A phenylalanine is the only aromatic residue in the otherwise largely polar site examined here on bacterial acyl carrier protein, which carries growing chains during fatty acid synthesis. The binder was a nanobody. All structures and binding outcomes were computed, and none was measured.

Target sequence: MDRSEILAKIKEVAADKLDADPSDVTEEASFVDDLGADSLDVVELIMGLEDEFGIEISDEEAEKIRTVGDAVTFIAAQK

Starting nanobody: QVQLVETGGGLVQPGGSLKLSCAASGSVFRINAMGWYRQAPGKQRELVATMTRNGLEYSEDSVKGRFTISRDNAKNTVYLQMNSLKPEDTAVYYCNAEDASDDLPEYWGQGTQVTVSS

Numbering is sequential along each chain rather than by an antibody scheme, and all mutations were in the binder. In the starting model, binder L56 in CDR2 lay against that phenylalanine, target F74, and against target E61, K64, I65 and D70. Binder R30 in CDR1 and E98 in CDR3 formed salt bridges with target E28 and R3, respectively.

N54D/G55D was predicted to hold the target far more loosely than the starting design, which remained the running best. Binder N54 had hydrogen-bonded to target D70 and the K64 backbone, and the binder's G55 backbone to target K64. The variant had no reliable pose, possibly because target D70 repelled the new carboxylates.

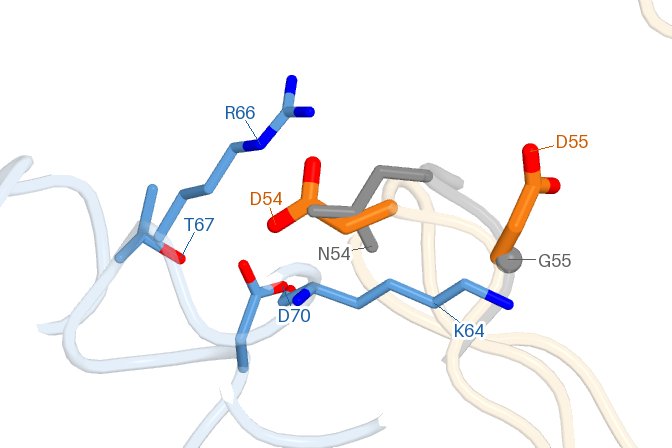
N54D/G55D overlaid on the earlier pose, with old side chains in gray, new ones in orange, and target K64, R66, T67 and D70 in blue. Here and below, any dashes link polar atoms that lie close in one sampled model; only those that persist from model to model count as bonds in the text.

The N54S/E57F variant was predicted to associate more readily and became the running best. Serine kept the hydrogen bond to the target's K64 backbone, lost the one to D70, and rested against R66 instead of K64. Binder T52 gained contact with target D70, while binder G55 lost its hydrogen bond. Position 57 only grazed target F74 before and after. The shorter serine may have let CDR2 settle differently, although neither mutation was tested alone.

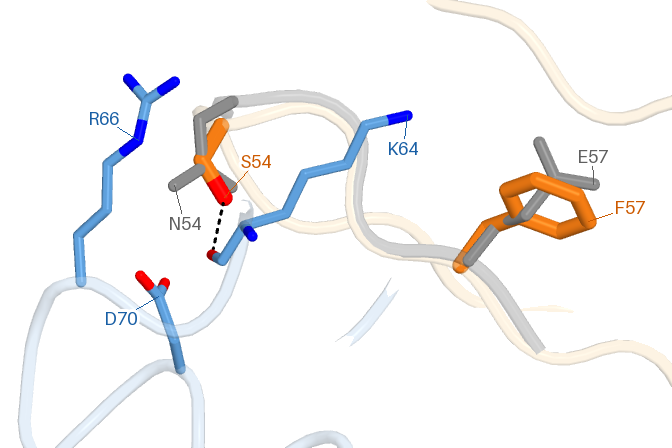
N54S/E57F with target K64, R66 and D70.

Following F57I/Y58F, the modelled complex showed severely impaired binding. Binder Y58 had lain against target A77 and Q78, while binder F57 was marginal to the interface. The variant could not be placed reliably, and the contacts did not reveal whether the lost hydroxyl or the branched isoleucine mattered.

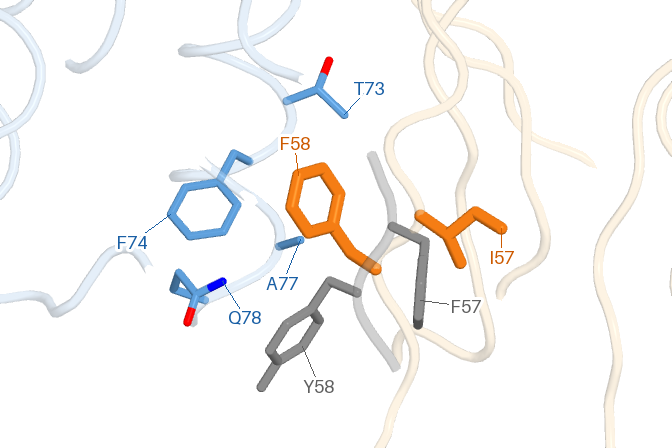
F57I/Y58F with target T73, F74, A77 and Q78.

Y58W/L104G was predicted to enhance affinity, and both mutations were carried forward. Tryptophan covered target A77 and Q78 as tyrosine had, whereas glycine in CDR3 gave up the leucine's contacts with target R3 and E27. The broader ring may fit better over the small alanine, or glycine may have relaxed the loop; their contributions were not separated.

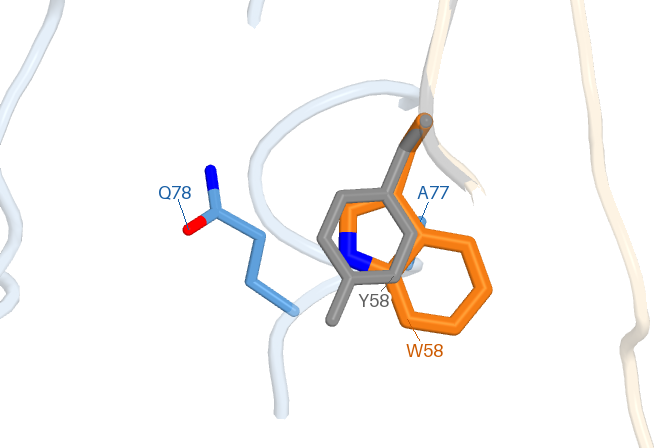
Y58W with target A77 and Q78.

S54R/W58P brought a large loss in predicted complex formation. No dependable pose replaced the contacts of binder S54 with target K64 and R66, or of binder W58 with target A77 and Q78. Arginine would add positive charge beside basic target residues, and proline would remove the aromatic surface and could distort the backbone.

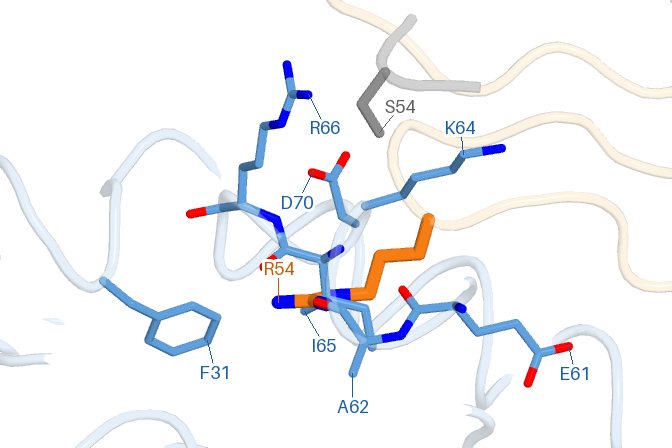
S54R overlaid on the earlier pose, with target residues including K64, R66 and D70.

With N32L/W58M, the computed hold on the target was far looser, and the binding geometry was uncertain. Leucine could not supply the side-chain hydrogen bond that asparagine offered target D70, and flexible methionine lacked the flat face of tryptophan. Either could have been responsible.

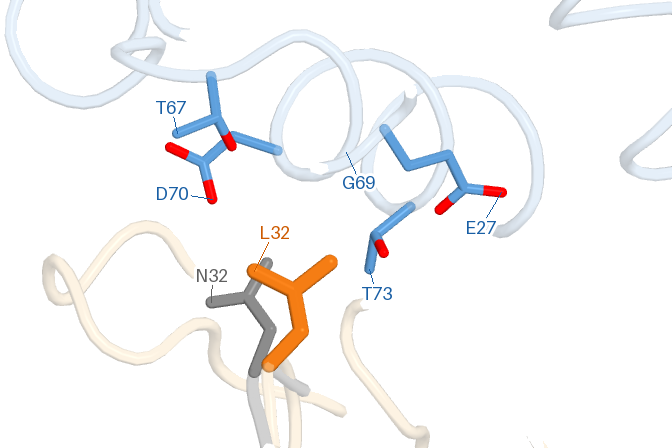
N32L overlaid on the earlier pose, with target E27, T67, G69, D70 and T73.

The T52L/S54N variant was expected to associate far less readily than the running best and had no credible pose. Binder T52 had sat against target D70 and T73. Because the starting design had accommodated N54, the larger, nonpolar leucine was the likelier cause.

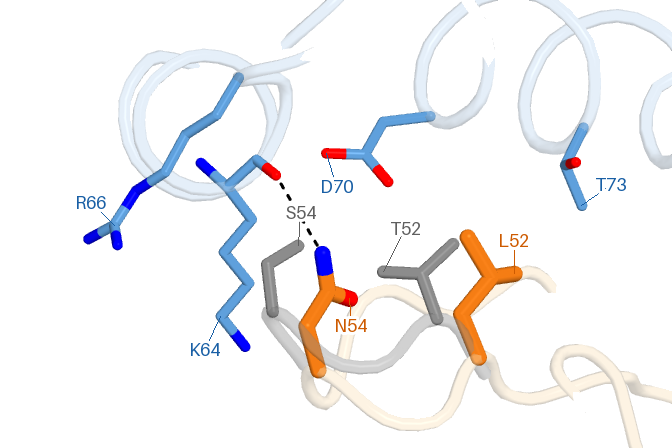
T52L/S54N with target K64, R66, D70 and T73.

After T52F/S54Y, predicted binding was greatly impaired, with no trustworthy placement. Small hydroxyl-bearing residues that had met target K64, R66, D70 and T73 were replaced by aromatic rings, which probably crowded this close approach of CDR2.

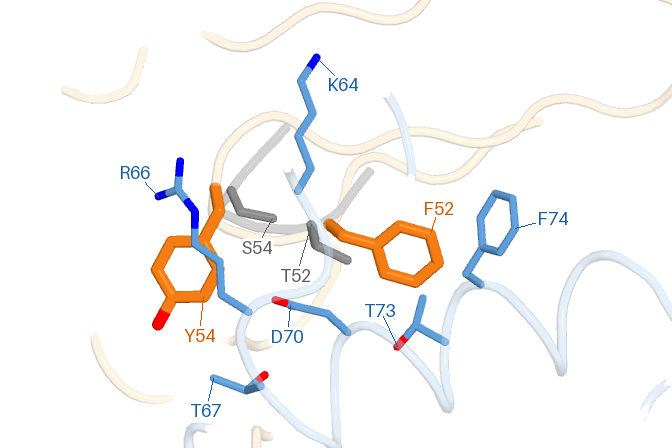
T52F/S54Y overlaid on the earlier pose, with target residues including K64, R66, D70 and T73.

A33Q/D102R was predicted to reduce affinity sharply. Binder A33 had touched target T73, and binder D102 had contacted target L7 and T26 and hydrogen-bonded to the E27 backbone. The new contacts were unresolved. Glutamine may have been too long for the space beside the helix, or arginine may have unsettled CDR3.

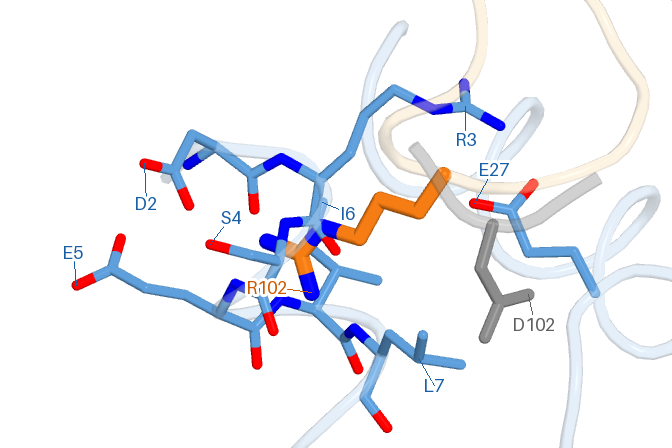
D102R overlaid on the earlier pose, with target residues including R3, L7 and E27.

E98I/D102R made essentially no difference to computed complex formation and was not retained. Isoleucine still touched target R3 but could not form the salt bridge, and binder R102 made no persistent contact. Removing the aspartate's negative charge from beside target E27 may have offset these losses. Tolerance of D102R here pointed to A33Q as the main liability in the preceding variant.

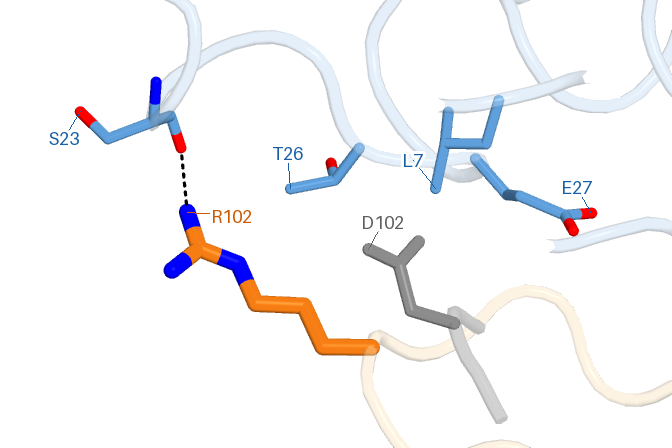
D102R with target L7, S23, T26 and E27.

A33Y/L56A greatly loosened the predicted hold and left no reliable pose. Alanine would fill little of the space that leucine occupied around target I65 and F74, while tyrosine would put a bulky ring where a methyl group had met target T73. Both a cavity and a clash were plausible.

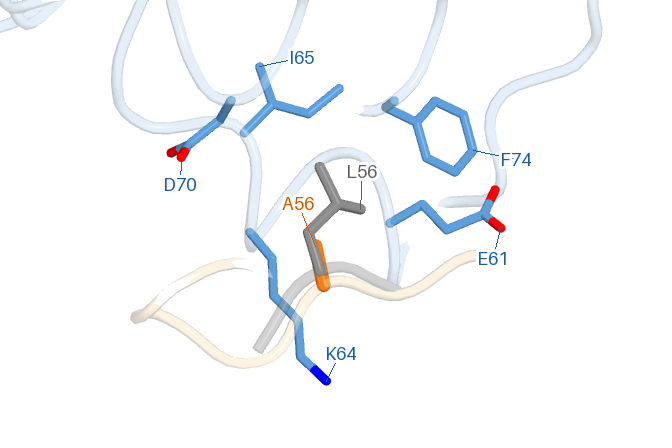
L56A overlaid on the earlier pose, with target E61, K64, I65, D70 and F74.

The T50A/L56I variant was modelled as associating far less readily, in an uncertain orientation. Binder T50 had only brushed target T73 and A77, whereas binder L56 was extensively engaged. Isoleucine branches closer to the backbone and may have fitted the patch around target F74 poorly, although a structural role for the threonine was not excluded.

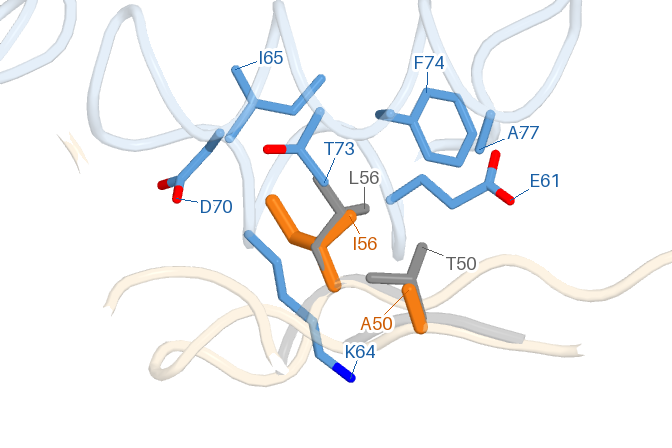
T50A/L56I overlaid on the earlier pose, with target residues including I65, T73, F74 and A77.

Following R30T/S54T, predicted binding was about unchanged, and the running best was kept. Position 30 lost its salt bridge to target E28. Binder T54 preserved the hydrogen bond to the target's K64 backbone and lay against both K64 and R66. Either the salt bridge contributed little or the added packing compensated for it.

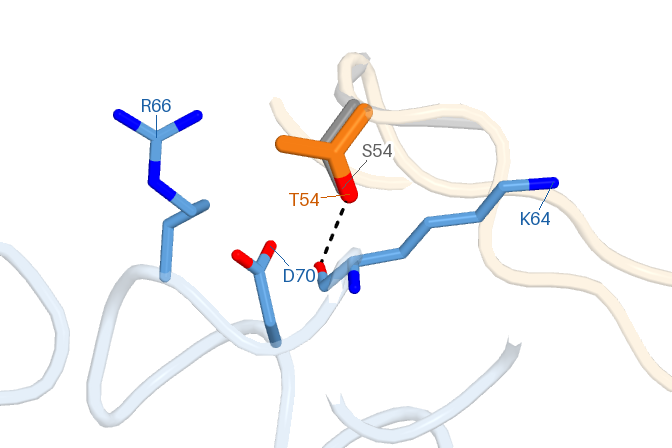
S54T with target K64, R66 and D70.

T52N/D102K was expected to reduce affinity greatly, and no convincing complex emerged. Lysine replaced the aspartate near target L7, T26 and E27, but a positive residue had been tolerated there once. Suspicion therefore fell more on asparagine, which is polar but lacks the shape with which threonine met target D70 and T73.

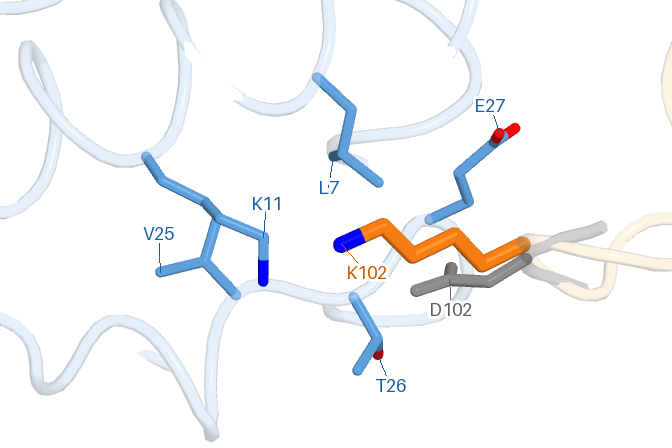
D102K overlaid on the earlier pose, with target L7, K11, V25, T26 and E27.

For S54D/D102Y, the computed consequence was a large loss in complex formation, with no settled pose. Aspartate replaced the hydroxyl near the target's K64 backbone and again put negative charge close to target D70. Repulsion was plausible, though tyrosine may also have fitted poorly near target L7 and T26.

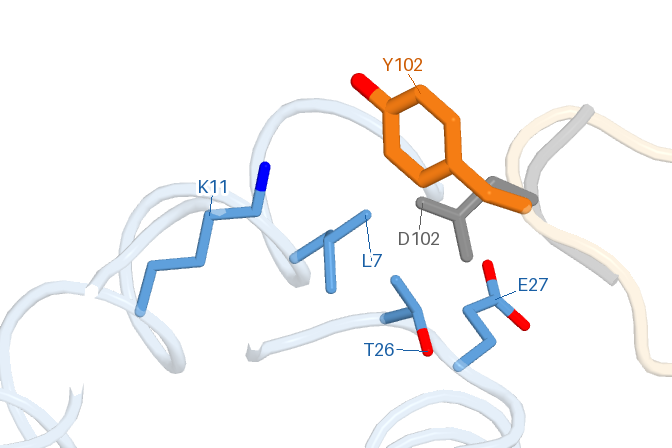
D102Y with target L7, K11, T26 and E27.

T50E/G55D left the modelled hold far looser and the pose undetermined. Binder T50 had only skimmed target T73 and A77, and binder G55 target K64, so lost contacts explained little. The acidic side chains may have lacked room, or the CDR2 turn may have needed the flexibility of glycine.

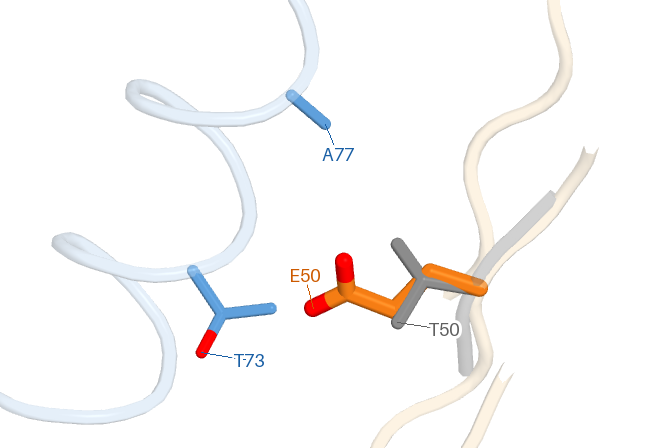
T50E overlaid on the earlier pose, with target T73 and A77.

The W58Q/D102S variant was predicted to associate much less readily and could not be positioned with confidence. Glutamine removed the ring over target A77 and Q78, and serine shortened the side chain near target L7 and T26. Since the aspartate had once been replaced without penalty, loss of the ring seemed the stronger explanation.

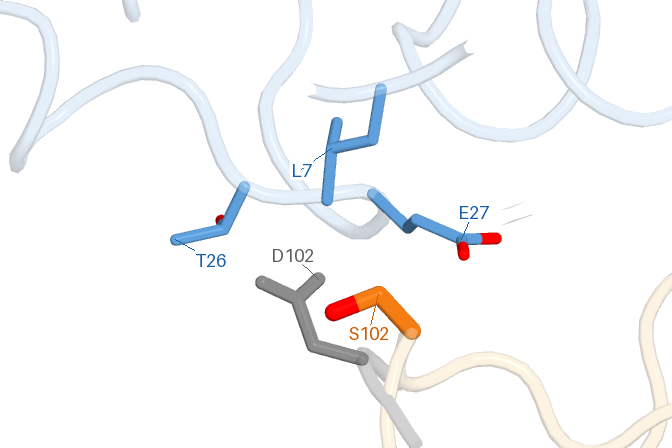
D102S overlaid on the earlier pose, with target L7, T26 and E27.

After T52G/F57L, computed binding was severely impaired, and the new contacts could not be assigned. Glycine deleted the side chain that met target D70 and T73, whereas binder F57 had scarcely reached target F74. Too little bulk at position 52 may be as harmful as too much, although the phenylalanine could have supported the loop indirectly.

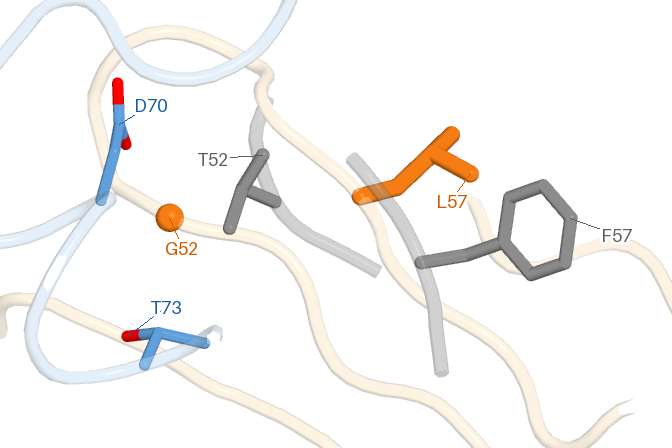
T52G/F57L with target D70 and T73.

N32W/W58Y was predicted to lower affinity far below that of the running best and gave no dependable pose. Tyrosine had contacted target A77 and Q78 in earlier designs, so its return seemed insufficient to explain the drop. More probably, tryptophan at position 32 removed the hydrogen bond to target D70 and crowded its surroundings.

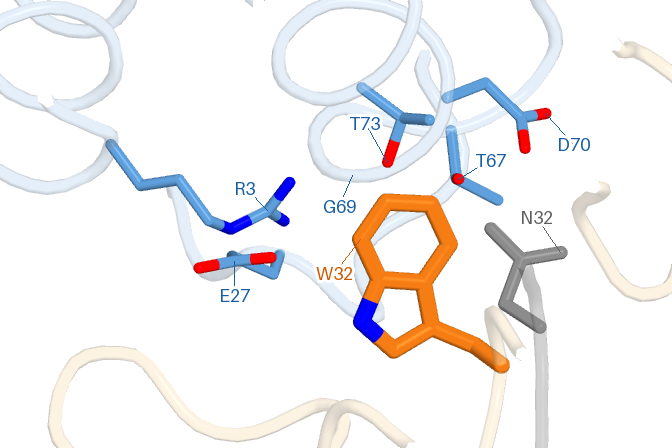
N32W overlaid on the earlier pose, with target residues including T67, G69, D70 and T73.

The best design overall was N54S/E57F/Y58W/L104G. It was predicted to bind far better than the starting nanobody, with moderate confidence in the modelled interface.

Final nanobody: QVQLVETGGGLVQPGGSLKLSCAASGSVFRINAMGWYRQAPGKQRELVATMTRSGLFWSEDSVKGRFTISRDNAKNTVYLQMNSLKPEDTAVYYCNAEDASDDGPEYWGQGTQVTVSS

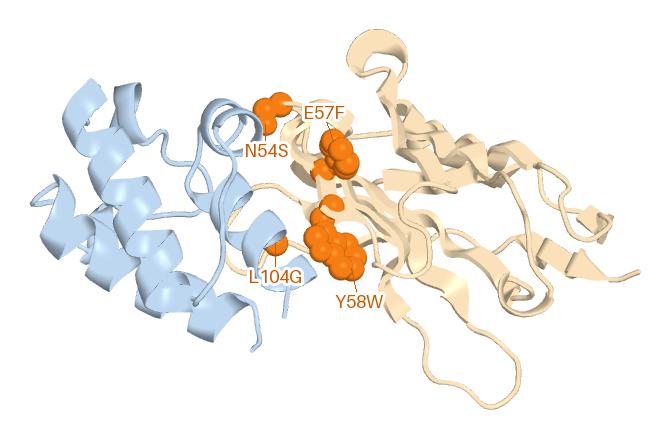
The final complex, with the target in pale blue, the binder in pale orange and the side chains changed by N54S/E57F/Y58W/L104G as orange spheres.

The predictions favored an interface carried by CDR2 and CDR1 against the target surface from E61 to Q78, although paired mutations made each positional preference an inference. The favored binder had leucine at 56 against target I65 and F74, and a broad aromatic residue at 58, tryptophan in the best design, over target A77 and Q78. It had serine or threonine at 54 to hydrogen-bond to the target's K64 backbone, and asparagine at 32 to do the same with target D70. Compact binder residues T52 and A33 met target T73.

The binder's charged contacts at 30, 98 and 102 appeared more replaceable. The predictions disfavored variants with acidic residues at binder positions 50, 54 or 55, added bulk at 32, 33, 52 or 54, no ring at 58, or any tested replacement of T52, L56 or F57, even a conservative one.